# Designing a nanobody against a Vibrio MarR family regulator

The target is a MarR family winged helix-turn-helix transcriptional regulator from Vibrio.

Target sequence, possibly a single domain: MAPKSVDTIIEQLHNEIPEVEILATEVIARMIRIAKKLDVELGALHKQYGLKKGEFDVIATLRRAGKPYQLTPTELLNSLLLTSGAMTNRLDRLEGKGLIKRTHSQSDRRSIIVELTKCGYQLFDEMFDENIELQKRLVSSVENKEQLNHLLKSWEI

Starting nanobody, numbered sequentially along the chain: EVQLVESGGGLVEAGGSLRLSCVASGLTLSNVRVAWFRQVPGQEREFVSHILRVDDFAYYADSVKGRFTISRDNAKNAMYLQMNELKPDDTAVYYCAAKEIKRRSGGDPEITEFWGQGTQVTVSS

The predicted pose of the binder on its target:
């Protein structure tokens, strides 16, 4: 059985509980379904390069930081909104692949510095155009992307 | 008229070695993104190894790192996968893959995928 459309689910809800305004429920349901589909599609591309969930995001975050492409684990956690356990697992896998390295900070030996390796830098550069093209394809059905982006920017929770 | 031709597969006992080759025609491997994948029937294709275009840095899936070595010979327009310490779990059809990306300045890139026919690797216990 194919998954029901959001329109169908919302129509069923309205028929059972007609006195409730359900537009907010509809918006949330659509956003959740779209986010899941985006995650699957982006993940499939990253998997073609042997990267597991969230690993590309770590590489990209280090790349965007500029030379020397280094961040603390705390800076990465804040940028990626991850738990410390999930971050540690990703760093372990990425270091095992040779895409990052961890060293002690020279200014604070208690601190660990995460650095993008030359291999990690070049893997990002090889993936960049494909990743951007996939993103363009994934939003291609949106008629007014500028308007959507303005609405999303105003959405605070 | 792009062709990628894999060879070097076969039957080998666990702990043994094989060397796979991928020879390209109609495409210059140094100009494109090249990788090895493998597939067990009923499962999705699995990334094995990628050799980066710049500086030939090699990159591996966790399951094969330390045992497999990817290399490239630009003069022969060929890519290789040396597989050592083979395990029964390495049994699969191995594919050479290439991705060509064009029109980078001013426009959306065109991405074309090329795949070889695959070569069977069977590791017996």
């Amino acid at each position: 059985m194919a998954p029901k459309s959001v329109d169908t689910i919302i129509e069923q809800l309205h028929n059972e509980i007609p006195e409730v305004e359900i537009l907010a429920t509809e918006v949330i349901a659509r956003m959740i379904r779209i986010a899941k589909k985006l995650d699957v599609e982006l993940g499939a591309l990253h998997k073609q390069y042997g990267l597991k969930k969230g690993e590309f995001d770590v590489i990209a975050t280090l790349r965007r930081a500029g030379k020397p492409y280094q961040l603390t684990p705390t800076e990465l956690l804040n940028s990626l909104l991850l738990t410390s356990g999930a971050m540690t697992n990703r760093l372990d896998r990425l270091e095992g692949k040779g895409l990052i390295k961890r060293t002690h900070s020279q200014s604070d030996r208690r601190s660990i510095i995460v650095e993008l390796t030359k291999c990690g830098y070049q893997l990002f550069d090889e993936m960049f155009d494909e990743n951007i093209e996939l993103q363009k394809r994934l939003v291609s059905s949106v008629e007014n992307k500028e308007q959507l982006n303005h609405l999303l920017k105003s959405w605070e929770i | 008229e792009v062709q990628l031709v894999e060879s070097g597969g076969g039957l080998v006992e666990a702990g043994g070695s094989l060397r796979l080759s991928c020879v390209a025609s109609g495409l210059t491997l140094s100009n494109v993104r090249v990788a090895w994948f493998r597939q067990v029937p009923g499962q999705e294709r699995e990334f094995v190894s990628h050799i980066l275009r710049v500086d030939d840095f090699a990159y591996y899936a966790d399951s094969v790192k330390g045992r497999f070595t990817i290399s490239r010979d630009n003069a022969k327009n060929a890519m290789y996968l040396q597989m050592n310490e083979l395990k029964p779990d390495d049994t699969a059809v191995y594919y050479c893959a290439a991705k060509e990306i064009k029109r980078r300045s001013g426009g959306d890139p065109e991405i074309t995928e090329f795949w070889g026919q695959g070569t069977q690797v069977t590791v017996s216990s």

All structures and binding effects here come from computation, and none has been measured.

## CDR2 and its neighbours

Is it correct to say that the binder's D55->G variant outperforms the starting design? Yes, it is predicted to bind better, and it becomes the current lead. In CDR2, D55 forms a salt bridge with target K118 and a hydrogen bond to Q122, while glycine makes no steady contact. The binder's H50 also loses its hydrogen bond to target E126, and its L52 leaves C119. These losses do not explain a gain, though glycine may let the loop adopt a more comfortable shape.

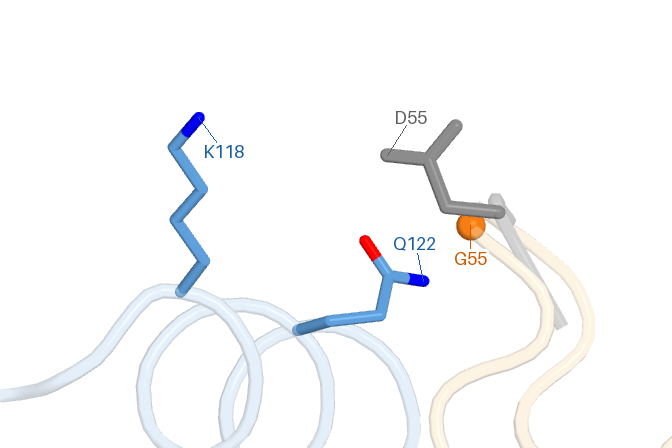
D55->G is shown near target K118 and Q122, with the old side chain in gray, the new residue in orange and target residues in blue. Here and below, any dashes link polar atoms that lie close in one sampled model; the text counts only contacts that most of the models share.

With L52->V, K99->R and R103->T together, would the binder hold the target more firmly? No, the predicted hold is far weaker. In the current lead, L52 of CDR2 rests against target Q122, L123 and E126. In CDR3, K99 hydrogen-bonds to target Q48 and forms a salt bridge with E130, while R103 pairs with D129. The variant cannot be placed reliably, so its contacts are unknown, and no single substitution can be blamed.

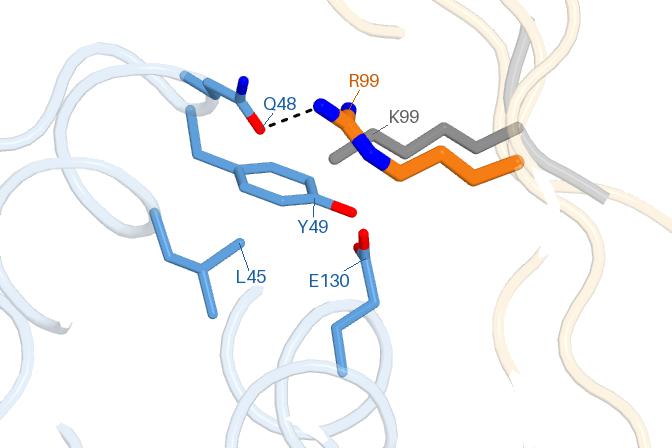
K99->R is shown with target L45, Q48, Y49 and E130.

If we swap in L52->F alone, does the binder hold on any differently? Yes, it is predicted to lose hold. Phenylalanine keeps leucine's three target partners and adds C119, and the binder's H50 regains its bond to target E126. However, the binder's V54 comes away from target Q122. The larger ring may crowd this spot, so touching more residues need not mean fitting better.

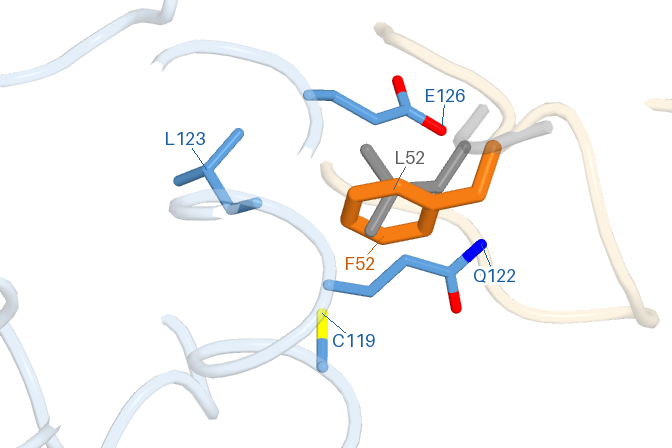
L52->F is shown with target C119, Q122, L123 and E126.

## CDR3 and the centre of the interface

Does the I101->F variant outperform the current lead? It does in the prediction, and the substitution is carried forward alongside G55. In CDR3, isoleucine only grazes target E126, D129 and E130, whereas phenylalanine settles against D129 and E130. A broad ring can cover the carbon portions of these acidic side chains, which may account for the gain.

Elsewhere, the binder's H50 bonds to target E126 again, and its E113 no longer sits close to the like charge of E130. Binder R33 and I111 lose their packing against target Y49 and E133, respectively.

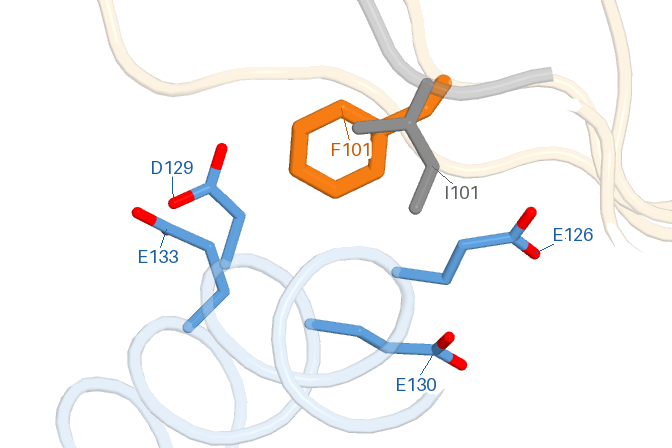
I101->F is shown with target E126, D129, E130 and E133.

Would L52->S give the binder a firmer grip? No, the computed grip is far weaker, and no dependable bound arrangement emerges. Leucine supplies a nonpolar surface against target L123 and the stems of Q122 and E126. Small, polar serine probably leaves that space poorly filled.

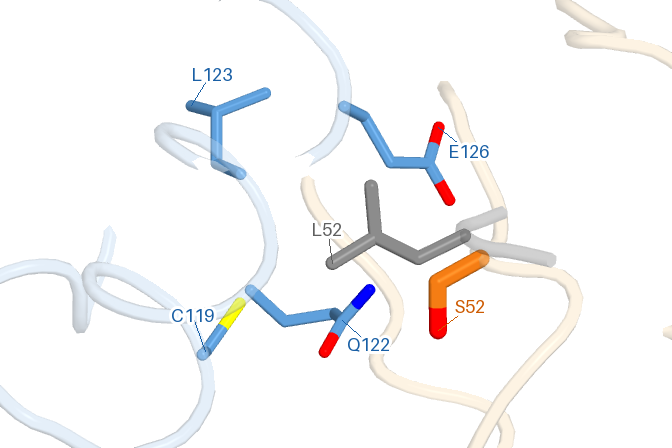
L52->S is shown with target C119, Q122, L123 and E126, with the variant laid onto the earlier design's pose.

Does swapping in K99->D change how the binder holds on? Yes, predicted binding falls sharply, and the variant's position on the target is uncertain. Lysine reaches both target Q48 and the negatively charged E130. Aspartate is shorter and reverses the charge, so it probably replaces an attraction with a repulsion.

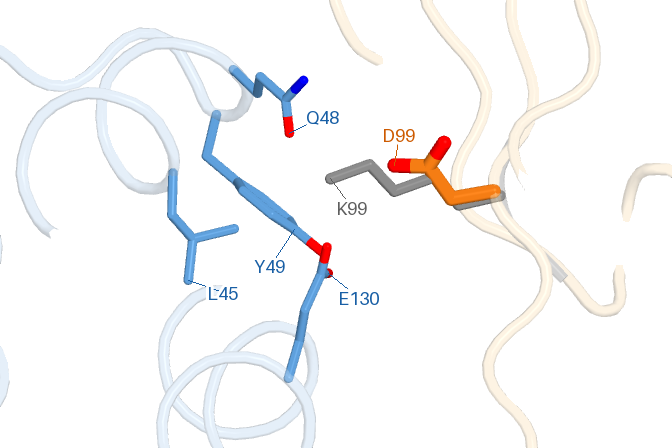
K99->D is shown with target L45, Q48, Y49 and E130.

Is it fair to say that L52->F outperforms the current lead now that F101 is present? No, it is predicted to underperform by a wide margin. The ring again adds target C119 to leucine's contacts, and the binder's V54 again loses Q122. This time binder K65 also stops packing against target G96, and binder E113 moves near the like-charged E130. Taken with serine, this suggests that position 52 needs a nonpolar side chain of about leucine's size and shape.

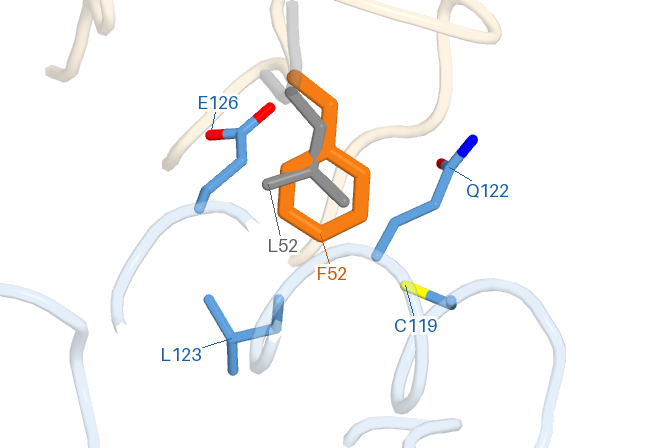
L52->F is shown in the F101 background with target C119, Q122, L123 and E126.

## Across the three loops

Had the binder carried R33->G, V54->K and D108->S, would it hold on more firmly? Yes, a firmer hold is predicted, and all three substitutions enter the current lead. In CDR1, R33 hydrogen-bonds to the backbone of target E126 and forms a salt bridge with E130, while glycine only brushes E126. In CDR2, V54 packs against target Q122, which lysine scarcely reaches. The binder's L52 also loses contact with target E126.

In CDR3, D108 sits near the like charge of target E133, whereas neutral serine makes only glancing contact with E133 and K136. Relief of that repulsion is a plausible benefit, but this trial cannot separate the three effects.

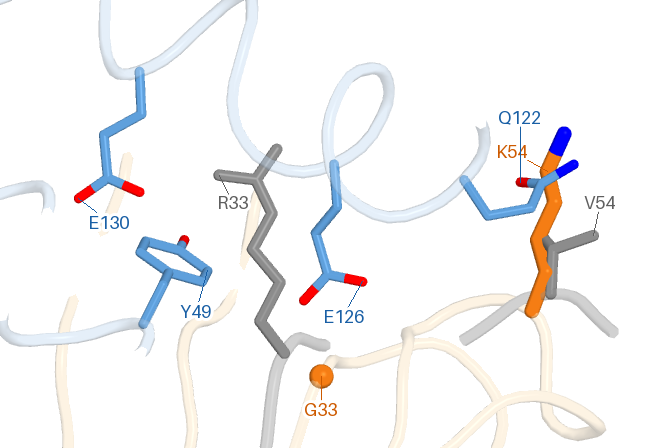
R33->G and V54->K are shown with target Y49, Q122, E126 and E130.

If E113->H is swapped in, is the hold any different? Not really, as predicted binding stays about the same, and the current lead stands. Glutamate and histidine at this CDR3 position both barely reach target Q48, so there seems to be little interaction to gain or lose.

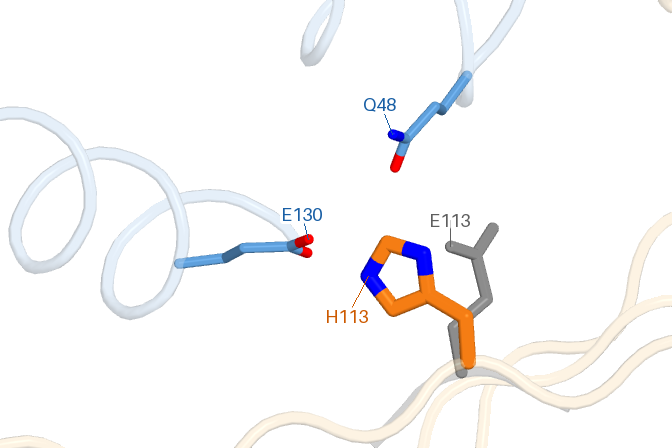
E113->H is shown with target Q48 and E130.

Would it be correct to say that K99->E outperforms the current lead? No, it is computed to do far worse, with no trustworthy placement on the target. Lysine here packs against target Y49 as well as bonding to Q48 and E130. Glutamate is longer than aspartate yet also fares badly, which points to negative charge beside target E130 as the likely problem.

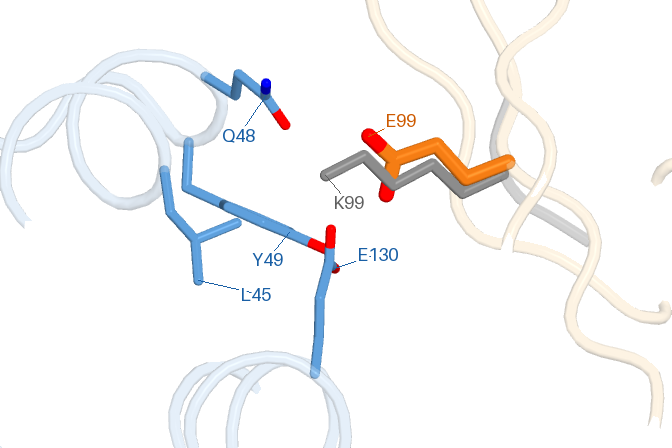
K99->E is shown with target L45, Q48, Y49 and E130, with the variant laid onto the earlier design's pose.

Would the binder cling more firmly with P109->H? No, it is expected to cling about as firmly as before, so proline stays. In CDR3, proline lies against target D129 and E133. Histidine gives up D129 but keeps E133 and adds a hydrogen bond to it, while the binder's F101 picks up packing against D129. These changes may roughly cancel.

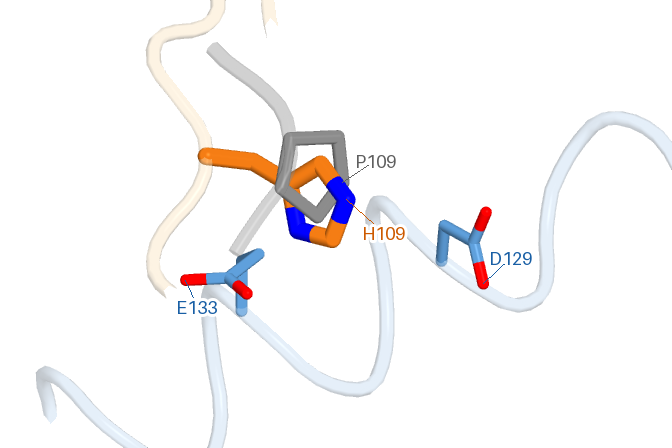
P109->H is shown with target D129 and E133.

Does putting in G33->L alter the binder's hold? Yes, the modelled hold becomes much weaker. Glycine hardly touches target E126, while leucine packs against Y49, and the binder's L52 regains E126. However, binder H50 loses its hydrogen bond to E126, and binder E113 approaches the like-charged target E130.

Size alone is an unlikely explanation, since earlier leads carry arginine here. A branched, nonpolar side chain may instead disturb the polar contacts nearby.

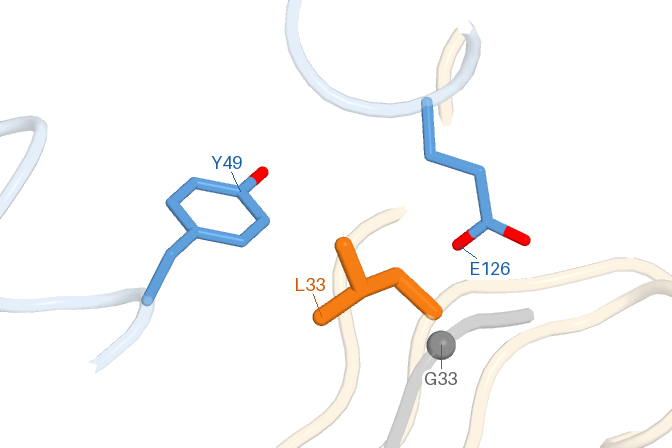
G33->L is shown with target Y49 and E126.

## Around target Q48, Y49 and the acidic helix

Does the E113->Q variant outperform the current lead? No, predicted performance is on par, and glutamate stays. Glutamine skims target Q48 just as glutamate does, and the binder's Y59 loses contact with target C119. As with histidine, removing the charge at this peripheral position brings no evident benefit.

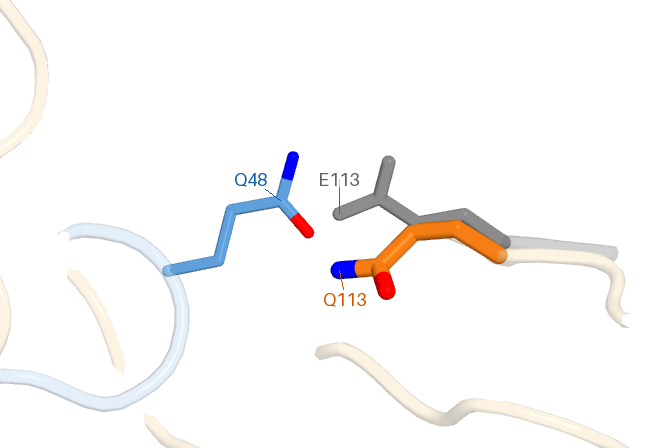
E113->Q is shown with target Q48.

Would K99->H make for a firmer hold? No, the computed hold is about as firm as before, and lysine is retained. Histidine packs against target Q48 and Y49 and replaces the salt bridge to E130 with a hydrogen bond.

The surrounding contacts shift too. Binder F47 moves from target Y49 to K97, binder H50 trades E126 for the backbone of Q48, and binder L52 reaches Y49. Binder E44 loses its salt bridge with target K47. Lysine and histidine can both donate a hydrogen bond to E130, which may be why they are tolerated where the acidic residues are not.

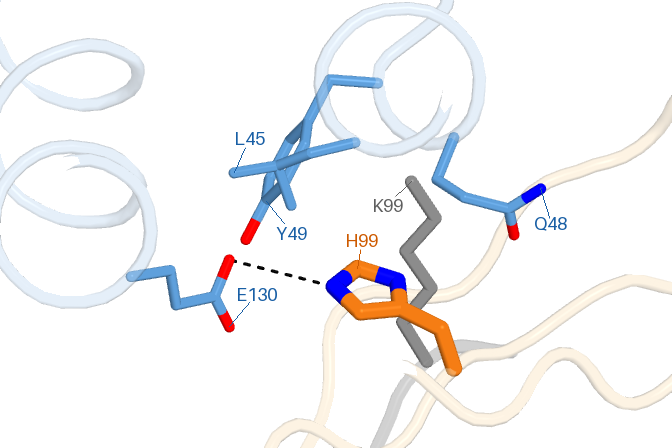
K99->H is shown with target L45, Q48, Y49 and E130, with the old binder laid onto the new pose.

If we swap in H50->K, K54->R and P109->T together, does the binder hold on any differently? Not appreciably in the prediction, so the current lead is unchanged. In CDR2, K50 keeps histidine's packing against target Y49 and turns the hydrogen bond to E126 into a salt bridge. R54, like lysine, hardly meets target Q122. In CDR3, T109 loses target D129 but stays against E133 and adds a backbone hydrogen bond to it.

Binder F101 and I111 gain packing against target E126 and E133, respectively. Meanwhile, binder Y59 loses target L99, and binder E113 nears the like-charged E130. The substitutions may each be neutral or may offset one another.

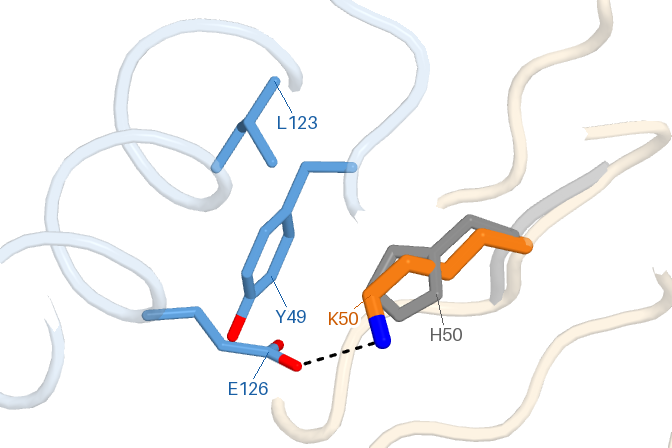
H50->K is shown with target Y49, L123 and E126.

## The whole interface

The best design overall carries R33->G, V54->K, D55->G, I101->F and D108->S. It is predicted to bind far better than the starting nanobody, with moderate confidence in the modelled interface.

Final sequence: EVQLVESGGGLVEAGGSLRLSCVASGLTLSNVGVAWFRQVPGQEREFVSHILRKGDFAYYADSVKGRFTISRDNAKNAMYLQMNELKPDDTAVYYCAAKEFKRRSGGSPEITEFWGQGTQVTVSS

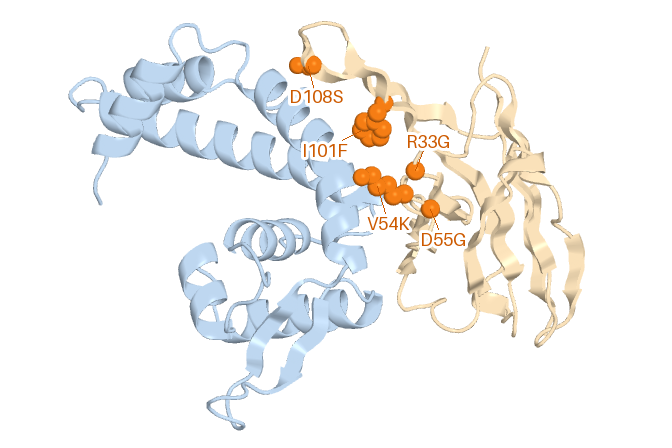
The final complex is shown with the target in pale blue, the binder in pale orange and the side chains that differ from the start as orange spheres.

The predictions favor a binder that covers the target's surface around Y49, C119 and L123 with aromatic and nonpolar side chains. Binder F47, H50 and Y59 surround target Y49, F57 lies along K118, C119 and Q122, and L52 meets Q122 and L123. At position 52, leucine is preferred to both serine and phenylalanine. The framework contributes too, with F37 on target Q48, E44 paired with K47, and K65 bonded to the backbone of G96.

Along the target's acidic helix, the predictions favor hydrogen-bond donors and positive charge. Binder H50 and the backbone of R53 engage target E126, R103 pairs with D129, and lysine or histidine at 99 meets E130. Binder P109 and I111 add packing there. Phenylalanine is preferred at 101, although its contacts are not steady in the final model, and glycine is preferred at 55. G33, K54 and S108 are supported as a set, while 109 and 113 tolerate the alternatives tried.

The predictions argue against an acidic residue at binder position 99, leucine at 33, and the much smaller or bulkier replacements tried at 52. They also caution against choosing a substitution only because it adds a contact.